# A nanobody against a Eubacteriales cupin domain

The target was a cupin domain-containing protein from Eubacteriales, possibly just one domain of it.

Target sequence: MIKKQEELKVTVTEKAKGGEGVFVNEHVLVGDEFFGKGRLYAKCKLAPGHSVGNHTHTGEMEVCYFLSGEGTVECDGVETKVKAGDVNLVNPGENHAVINTGNEDLVYMALILYA

Starting nanobody, numbered sequentially along the chain: QVQLQESGGGLVQAGGSLRLSCAASGSISSFVLTGWYRQAPGKLRELVAAINKEGSTYYADSVKGRFTISRDNAKNTVYLQMNSLKAEDTAVYYCNAMRLRGGEIESYWGQGTQVTVSS

Predicted structure:
Amino acid sequence: MIKKQEELKVTVTEKAKGGEGVFVNEHVLVGDEFFGKGRLYAKCKLAPGHSVGNHTHTGEMEVCYFLSGEGTVECDGVETKVKAGDVNLVNPGENHAVINTGNEDLVYMALILYA
Amino acid sequence: QVQLQESGGGLVQAGGSLRLSCAASGSISSFVLTGWYRQAPGKLRELVAAINKEGSTYYADSVKGRFTISRDNAKNTVYLQMNSLKAEDTAVYYCNAMRLRGGEIESYWGQGTQVTVSS
Repeated sequence: MIKKQEELKVTVTEKAKGGEGVFVNEHVLVGDEFFGKGRLYAKCKLAPGHSVGNHTHTGEMEVCYFLSGEGTVECDGVETKVKAGDVNLVNPGENHAVINTGNEDLVYMALILYA
Repeated sequence: QVQLQESGGGLVQAGGSLRLSCAASGSISSFVLTGWYRQAPGKLRELVAAINKEGSTYYADSVKGRFTISRDNAKNTVYLQMNSLKAEDTAVYYCNAMRLRGGEIESYWGQGTQVTVSS
């Protein structure tokens, strides 16, 4: 099966995890397409100044693979700038927050797998 | 806790200029993003300009070329120079500063300063 981009499920979350502004997800996988192994595979977008607030992953991991733009991530207490090509891997029990501190949209792929 | 206090708002004729100041009660050098939002009556608050820890700037398309954000870390102050003001720039302007601390986004807001542009 082929999914055309314009047919993908899009979710828009205001103040995601206590952040600022709007978090947009274009979902690659939904529902039973995970075979019970995960819960998120999406292209994510944050406009400048928007953020996803700090949150902890329990019983799961998350990877964020940055495609374009620049931002600042705190992961397990460590603040790091990120750019296209960078990866934020969040192991079970770790936490992270993501802020678009750049001047363009911050775009990344997010994947959550169950541990 | 950091407190932010805006000043420099007021009434100005179209085409005129204003300089807004945002004084912080503590060091601003640790903030990953500092900026100015505005809110006109009946409208959503919008990000107008921002400056990150490294000094890179963002401007909304509606203000590019007319507004300039800057900061003075020694004075713990962020500035917005607003030139070529238009009636649509009329709004309450809010200073905002964000930092990452203890695993959280700390976000601080000023009380706002009114800017009114008359024709």

All structures and effects on binding described here came from computer prediction, with nothing measured.

## CDR3 and its neighbours on the target

The first variant put isoleucine in place of the binder's Leu100, which lay against the target's Glu74, Glu79 and Ile99. Predicted binding was sharply reduced, and no reliable complex emerged. Isoleucine is the same size as leucine but branches at the beta carbon, next to the backbone, so shape probably mattered here.

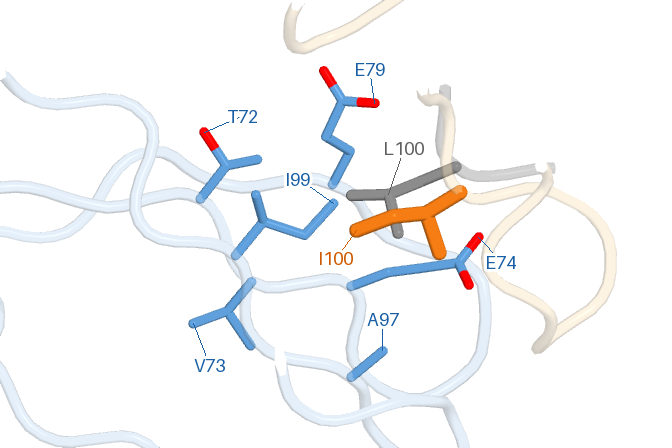
Isoleucine in place of Leu100 near target Glu74, Glu79 and Ile99, with the old side chain gray, the new one orange and target residues blue. Only one of the repeated predictions is pictured each time, with dashes for its possible hydrogen bonds; the text counts only contacts that most of the models share.

Next, the starting nanobody received isoleucine in place of Gly103 and aspartate in place of Glu104. The glycine's backbone had hydrogen-bonded to target Asn54 and Glu74, which the glutamate only grazed. The pair was predicted to impair binding severely, leaving the binder's position uncertain. A bulky replacement for glycine may have strained the loop, though the two substitutions could not be judged separately.

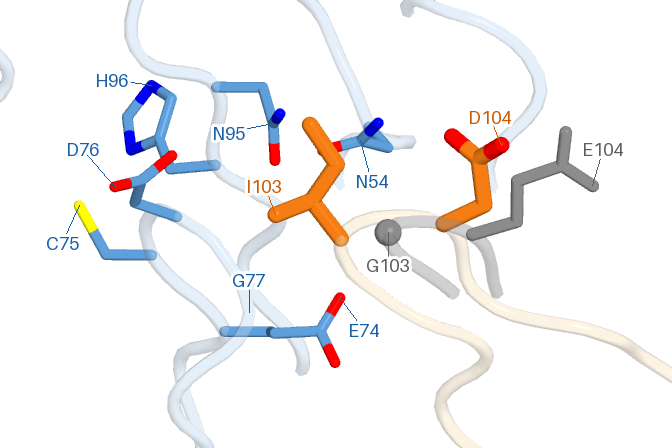
Isoleucine at 103 and aspartate at 104, overlaid on the earlier pose near target Asn54, Glu74 and Asn95.

Serine in place of Lys53, the CDR2 residue that formed a salt bridge with target Glu79, was combined with valine in place of Leu100, beside Glu74, Glu79 and Ile99. Predicted binding was greatly reduced, with no dependable arrangement of the chains. Either losing the charge or introducing a short, beta-branched side chain could have been responsible.

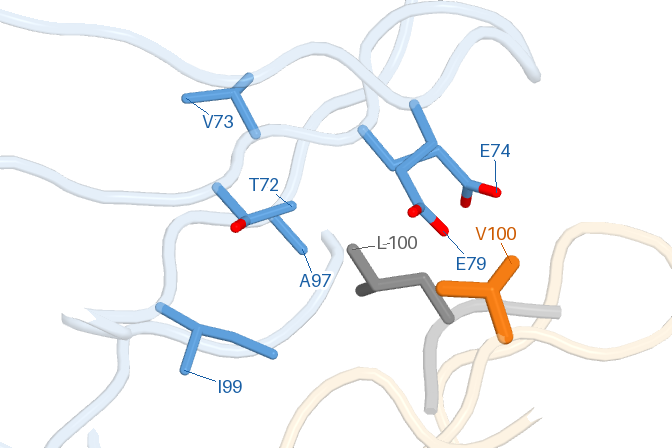
Valine in place of Leu100, overlaid on the earlier pose beside target Glu74, Glu79 and Ile99.

## Loop contacts in CDR2 and CDR3

The binder's Tyr58 rested on the target's Pro48 and Asn103. Phenylalanine in its place was predicted to impair binding heavily, and the complex could not be modelled with confidence. Only a hydroxyl had been removed, and since that group had no identified hydrogen bond, the contacts did not explain the result.

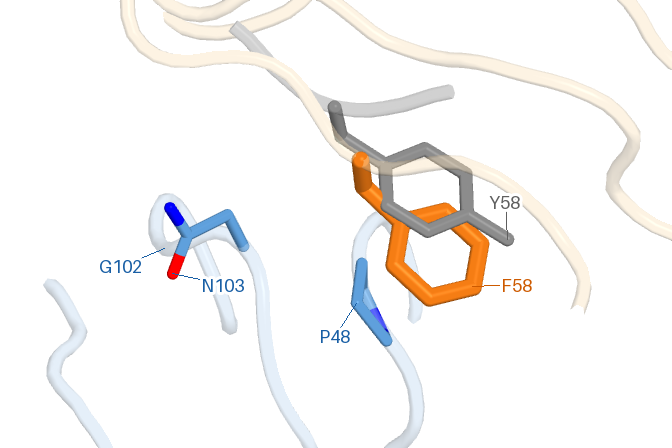
Phenylalanine in place of Tyr58, with target Pro48, Gly102 and Asn103.

Serine was then tried in place of the binder's Gly102, which just brushed target Glu74. Predicted binding was reduced, and the docking became uncertain. Glycine permits backbone angles that other residues disfavor, so it may have served the loop's shape more than any contact.

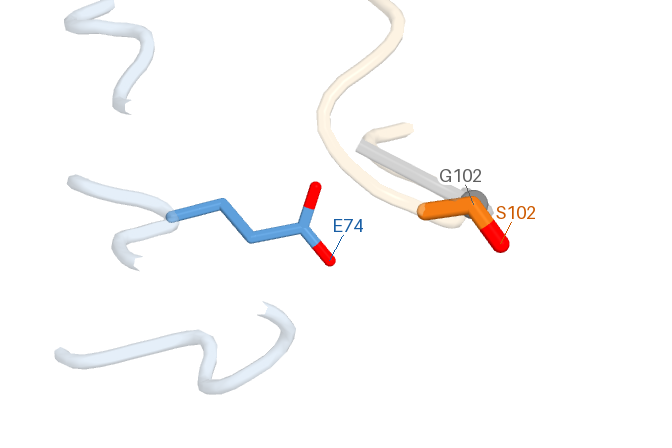
Serine in place of the binder's Gly102, near target Glu74.

Further along CDR3, leucine went in place of Ile105, which sat against the target's Gly53, Ala97 and Ile99. This was predicted to impair binding strongly and yielded no trustworthy complex. The nonpolar patch seemed to suit isoleucine's particular branching, making this the reverse of the preference at position 100.

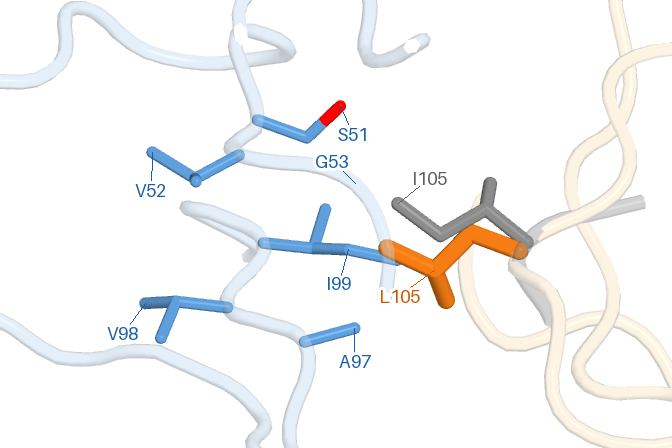
Leucine in place of Ile105, overlaid on the earlier pose by target Gly53, Ala97 and Ile99.

Still on the starting nanobody, proline was put in place of Thr57, a CDR2 residue in only faint contact with target Asn103. Predicted binding was improved, and this became the best design so far. The proline's contact was equally faint, so nothing new at the interface explained the gain. Its ring restricts the backbone and may have steadied neighbouring Tyr58.

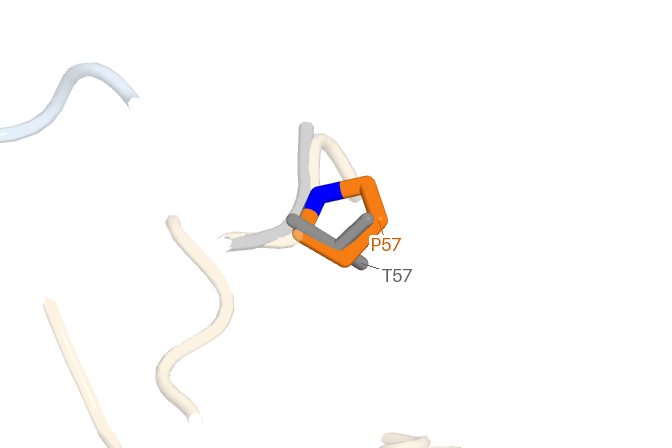
Proline in place of Thr57, with no target residue close enough to be drawn.

With Pro57 retained, the next variant had valine in place of Asn52 and phenylalanine in place of Tyr58. The asparagine had hydrogen-bonded to the backbone of target Thr101, while the tyrosine met Pro48 and Asn103. Predicted binding was much reduced, and no convincing binding mode was found. Valine's side chain cannot make that hydrogen bond, but Phe58 had already been damaging alone, so valine's share was unknown.

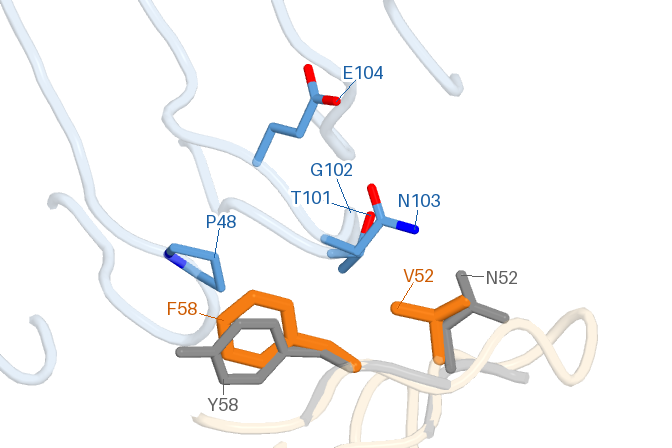
Valine at 52 and phenylalanine at 58, overlaid on the earlier pose near target Pro48, Thr101 and Asn103.

## The surface around target Ile99 and Thr101

Phenylalanine was introduced in place of both Leu33 in CDR1 and Leu100 in CDR3. In the Pro57 design, the former touched target Gly49 and Thr101, and the latter Glu74 and Ile99. Together they were predicted to improve binding greatly, and both joined Pro57 in the best design so far.

Phe33 kept only the Gly49 contact, whereas Phe100 spread across Thr72, Val73, Glu74, Glu79, Ala97 and Ile99. The binder's framework Leu47 now reached Pro48, and its Asn52 settled against Thr101. In exchange, the binder's Gly103 lost its bond to Glu74, Ile105 left Gly53, and Trp109 left Glu20. A flat ring can cover a strand surface, including the carbon stretches of glutamates, which made Phe100 a plausible contributor, but neither substitution was tested alone.

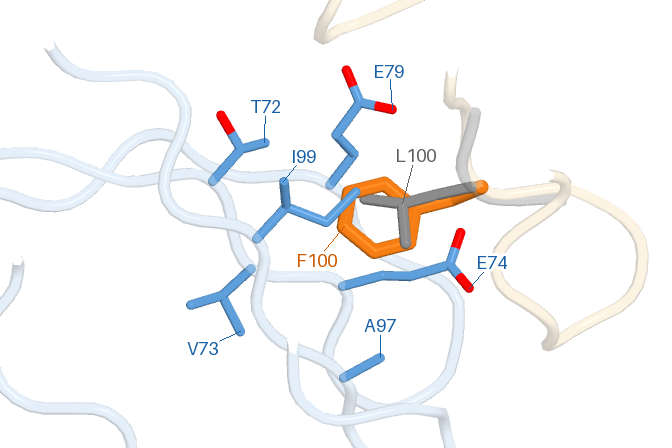
Phenylalanine in place of Leu100, with target Thr72, Val73, Glu74, Glu79, Ala97 and Ile99.

Glutamine in place of Asn52 came with histidine in place of Ser107. These binder residues had each touched and hydrogen-bonded to a target partner, Asn52 to the Thr101 backbone and Ser107 to Glu20. Predicted binding was drastically reduced, and the nanobody could not be placed reliably. Both replacements were larger and may have misaligned those bonds, though either might have done most of the harm.

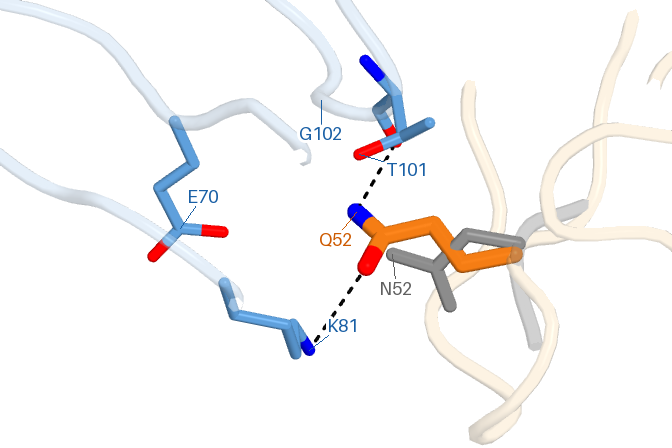
Glutamine in place of Asn52, near target Lys81, Thr101 and Gly102.

Tyrosine in place of Phe33 added a hydroxyl to the binder ring lying on target Gly49. It was predicted to impair binding, so Phe33 stayed. The tyrosine kept Gly49, reached Thr101 and hydrogen-bonded to the backbone of the target's Gly102. These extra contacts did not account for the decline; perhaps the new bond failed to repay the cost of taking the hydroxyl out of water.

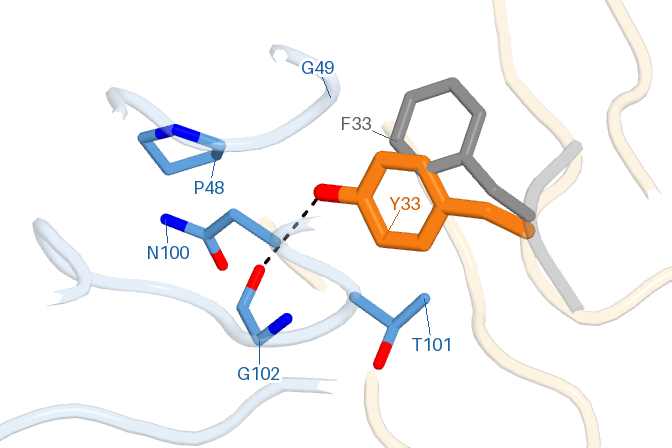
Tyrosine in place of Phe33, with target Gly49, Thr101 and Gly102.

## Toward the edges of the interface

Valine went in place of the binder's Gly103, whose backbone still bonded to target Asn54. Predicted binding was substantially reduced. The bond survived, the valine touched Asn54 and Asn95, and binder Phe33 gained contact with Pro48, so lost contacts were not the explanation. As with isoleucine earlier, a beta-branched residue may have fitted the loop poorly.

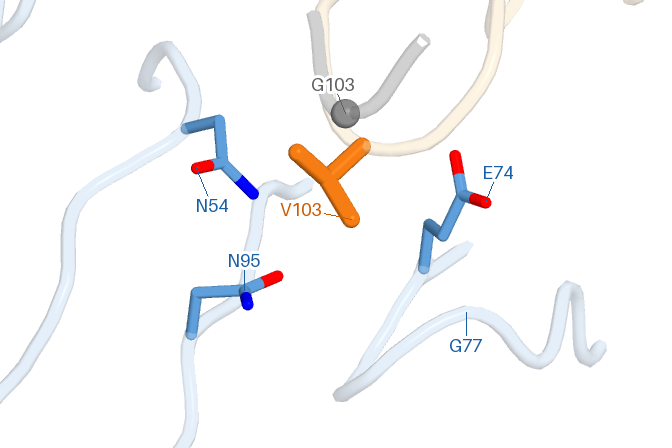
Valine in place of Gly103, near target Asn54, Glu74 and Asn95.

In CDR2, alanine in place of Glu54 was paired with threonine in place of Tyr58. The glutamate had leaned on target Lys81, and the tyrosine on Pro48 and Asn103. The variant was predicted to impair binding badly. Ala54 made no lasting contact, Thr58 reached only Asn103, and binder Asn52 no longer nestled against Thr101. Both shorter side chains gave up surface, which probably explained their joint cost.

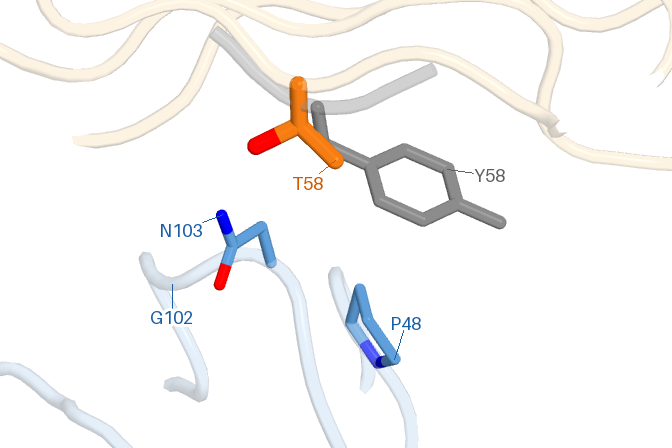
Threonine in place of Tyr58, with target Pro48, Gly102 and Asn103.

The binder's Val32 fitted against target Thr72 and Thr101. With tyrosine in its place, predicted binding was steeply reduced. The nanobody shifted, setting the ring against Gly49, Ile99 and Thr101. Its Phe33 met Pro48, Ser56 met Asn103, and the Pro57 backbone bonded to Asn103. However, Asn52 lost its hold on Thr101 and Lys53 its salt bridge to Glu79, suggesting that the ring was too large for the original arrangement.

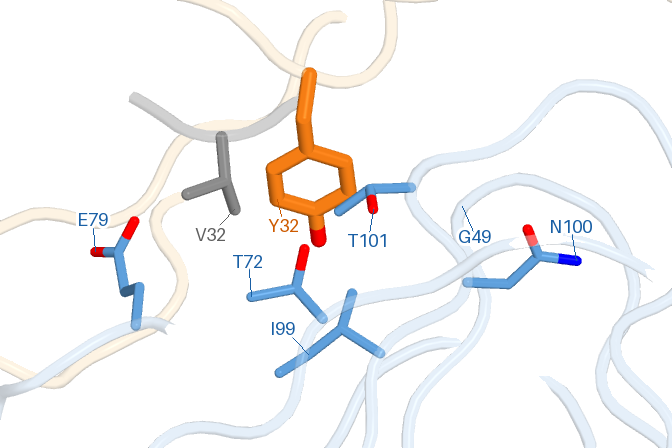
Tyrosine in place of Val32, among target Gly49, Thr72, Ile99 and Thr101.

## The target's Glu20, Ile99 and Lys81

Lysine was placed at the binder's Met98, which contacted target Glu20, Gly49 and Ile99. This was predicted to improve binding, and Lys98 was carried into the best design so far. Its carbon chain kept Gly49 and Ile99 while its charged tip formed a salt bridge with Glu20. That pairing probably outweighed the looser packing of binder Glu54 against Lys81 and Ser107 against Glu20.

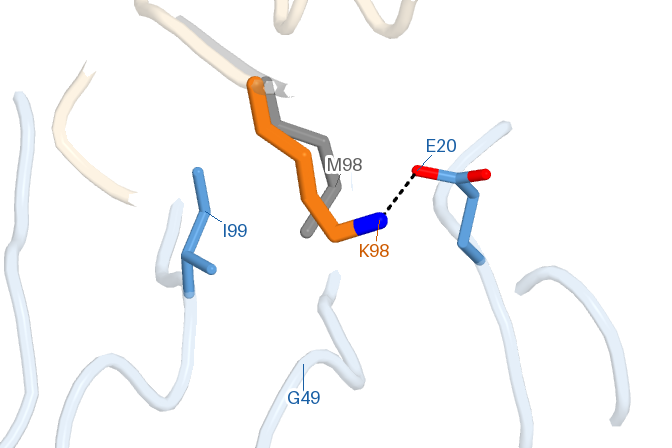
Lysine in place of Met98, with target Glu20, Gly49 and Ile99.

Threonine was then tried in place of Phe100, the binder ring spanning target Thr72, Val73, Glu74, Glu79, Ala97 and Ile99. Predicted binding was severely reduced, and no credible complex remained. Threonine was probably too small to cover that surface, and it shared the beta branching of the isoleucine and valine tried there.

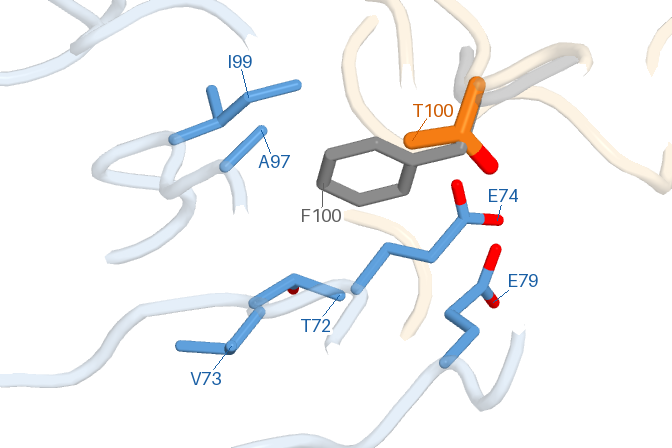
Threonine in place of Phe100, overlaid on the earlier pose near target Thr72, Glu74, Ala97 and Ile99.

Arginine in place of Glu54 reversed the charge of a binder residue that formed a salt bridge with target Lys81. The substitution was predicted to impair binding greatly, and the binder's placement became doubtful. Attraction had likely given way to repulsion between positive charges.

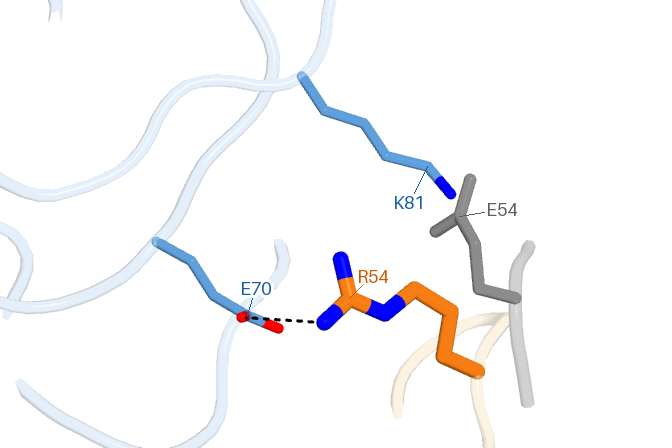
Arginine in place of Glu54, near target Glu70 and Lys81.

## What the target wants from a binder

The best design overall carried Phe33, Pro57, Lys98 and Phe100. Its interface was modelled with confidence, and its predicted binding was greatly improved over the start.

Final nanobody: QVQLQESGGGLVQAGGSLRLSCAASGSISSFVFTGWYRQAPGKLRELVAAINKEGSPYYADSVKGRFTISRDNAKNTVYLQMNSLKAEDTAVYYCNAKRFRGGEIESYWGQGTQVTVSS

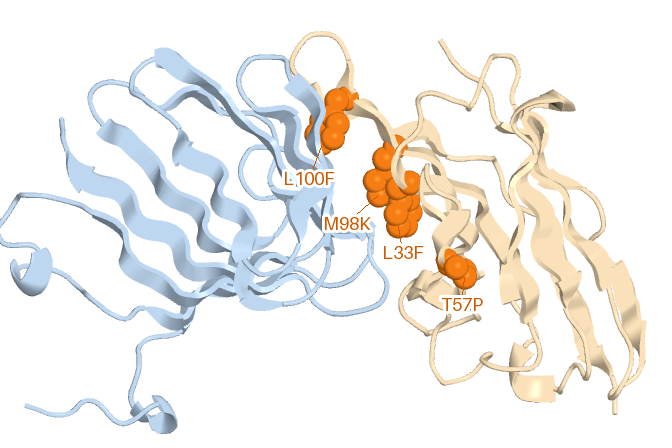
The final complex, with the target pale blue, the binder pale orange and side chains that differ from the start as orange spheres.

The predictions favored nonpolar side chains of particular shapes on the target's strands: Phe100 over the surface from Thr72 to Ile99, Ile105 against Ala97 and Ile99, and compact Val32 by Thr72 and Thr101. Toward the target's loops, they favored phenylalanine over tyrosine at 33, on Gly49, but tyrosine over phenylalanine at 58, on Pro48 and Asn103, with proline at 57.

Around these, the favored design matched charges, pairing binder Lys98 with Glu20, Glu54 with Lys81, and Lys53 with Glu79. It also kept hydrogen bonds from binder Asn52 to Thr101, Ser107 to Glu20, and the Gly103 backbone to Asn54. Lys53, Asn52 and Ser107 were changed only alongside other residues, so their individual worth was less certain.

The predictions argued against beta-branched residues at 100, replacing the binder's glycines at 102 and 103, a large ring at 32 and a positive charge at 54. Even swapping leucine and isoleucine at 100 or 105 was disfavored, and added contacts alone did not ensure better predicted binding.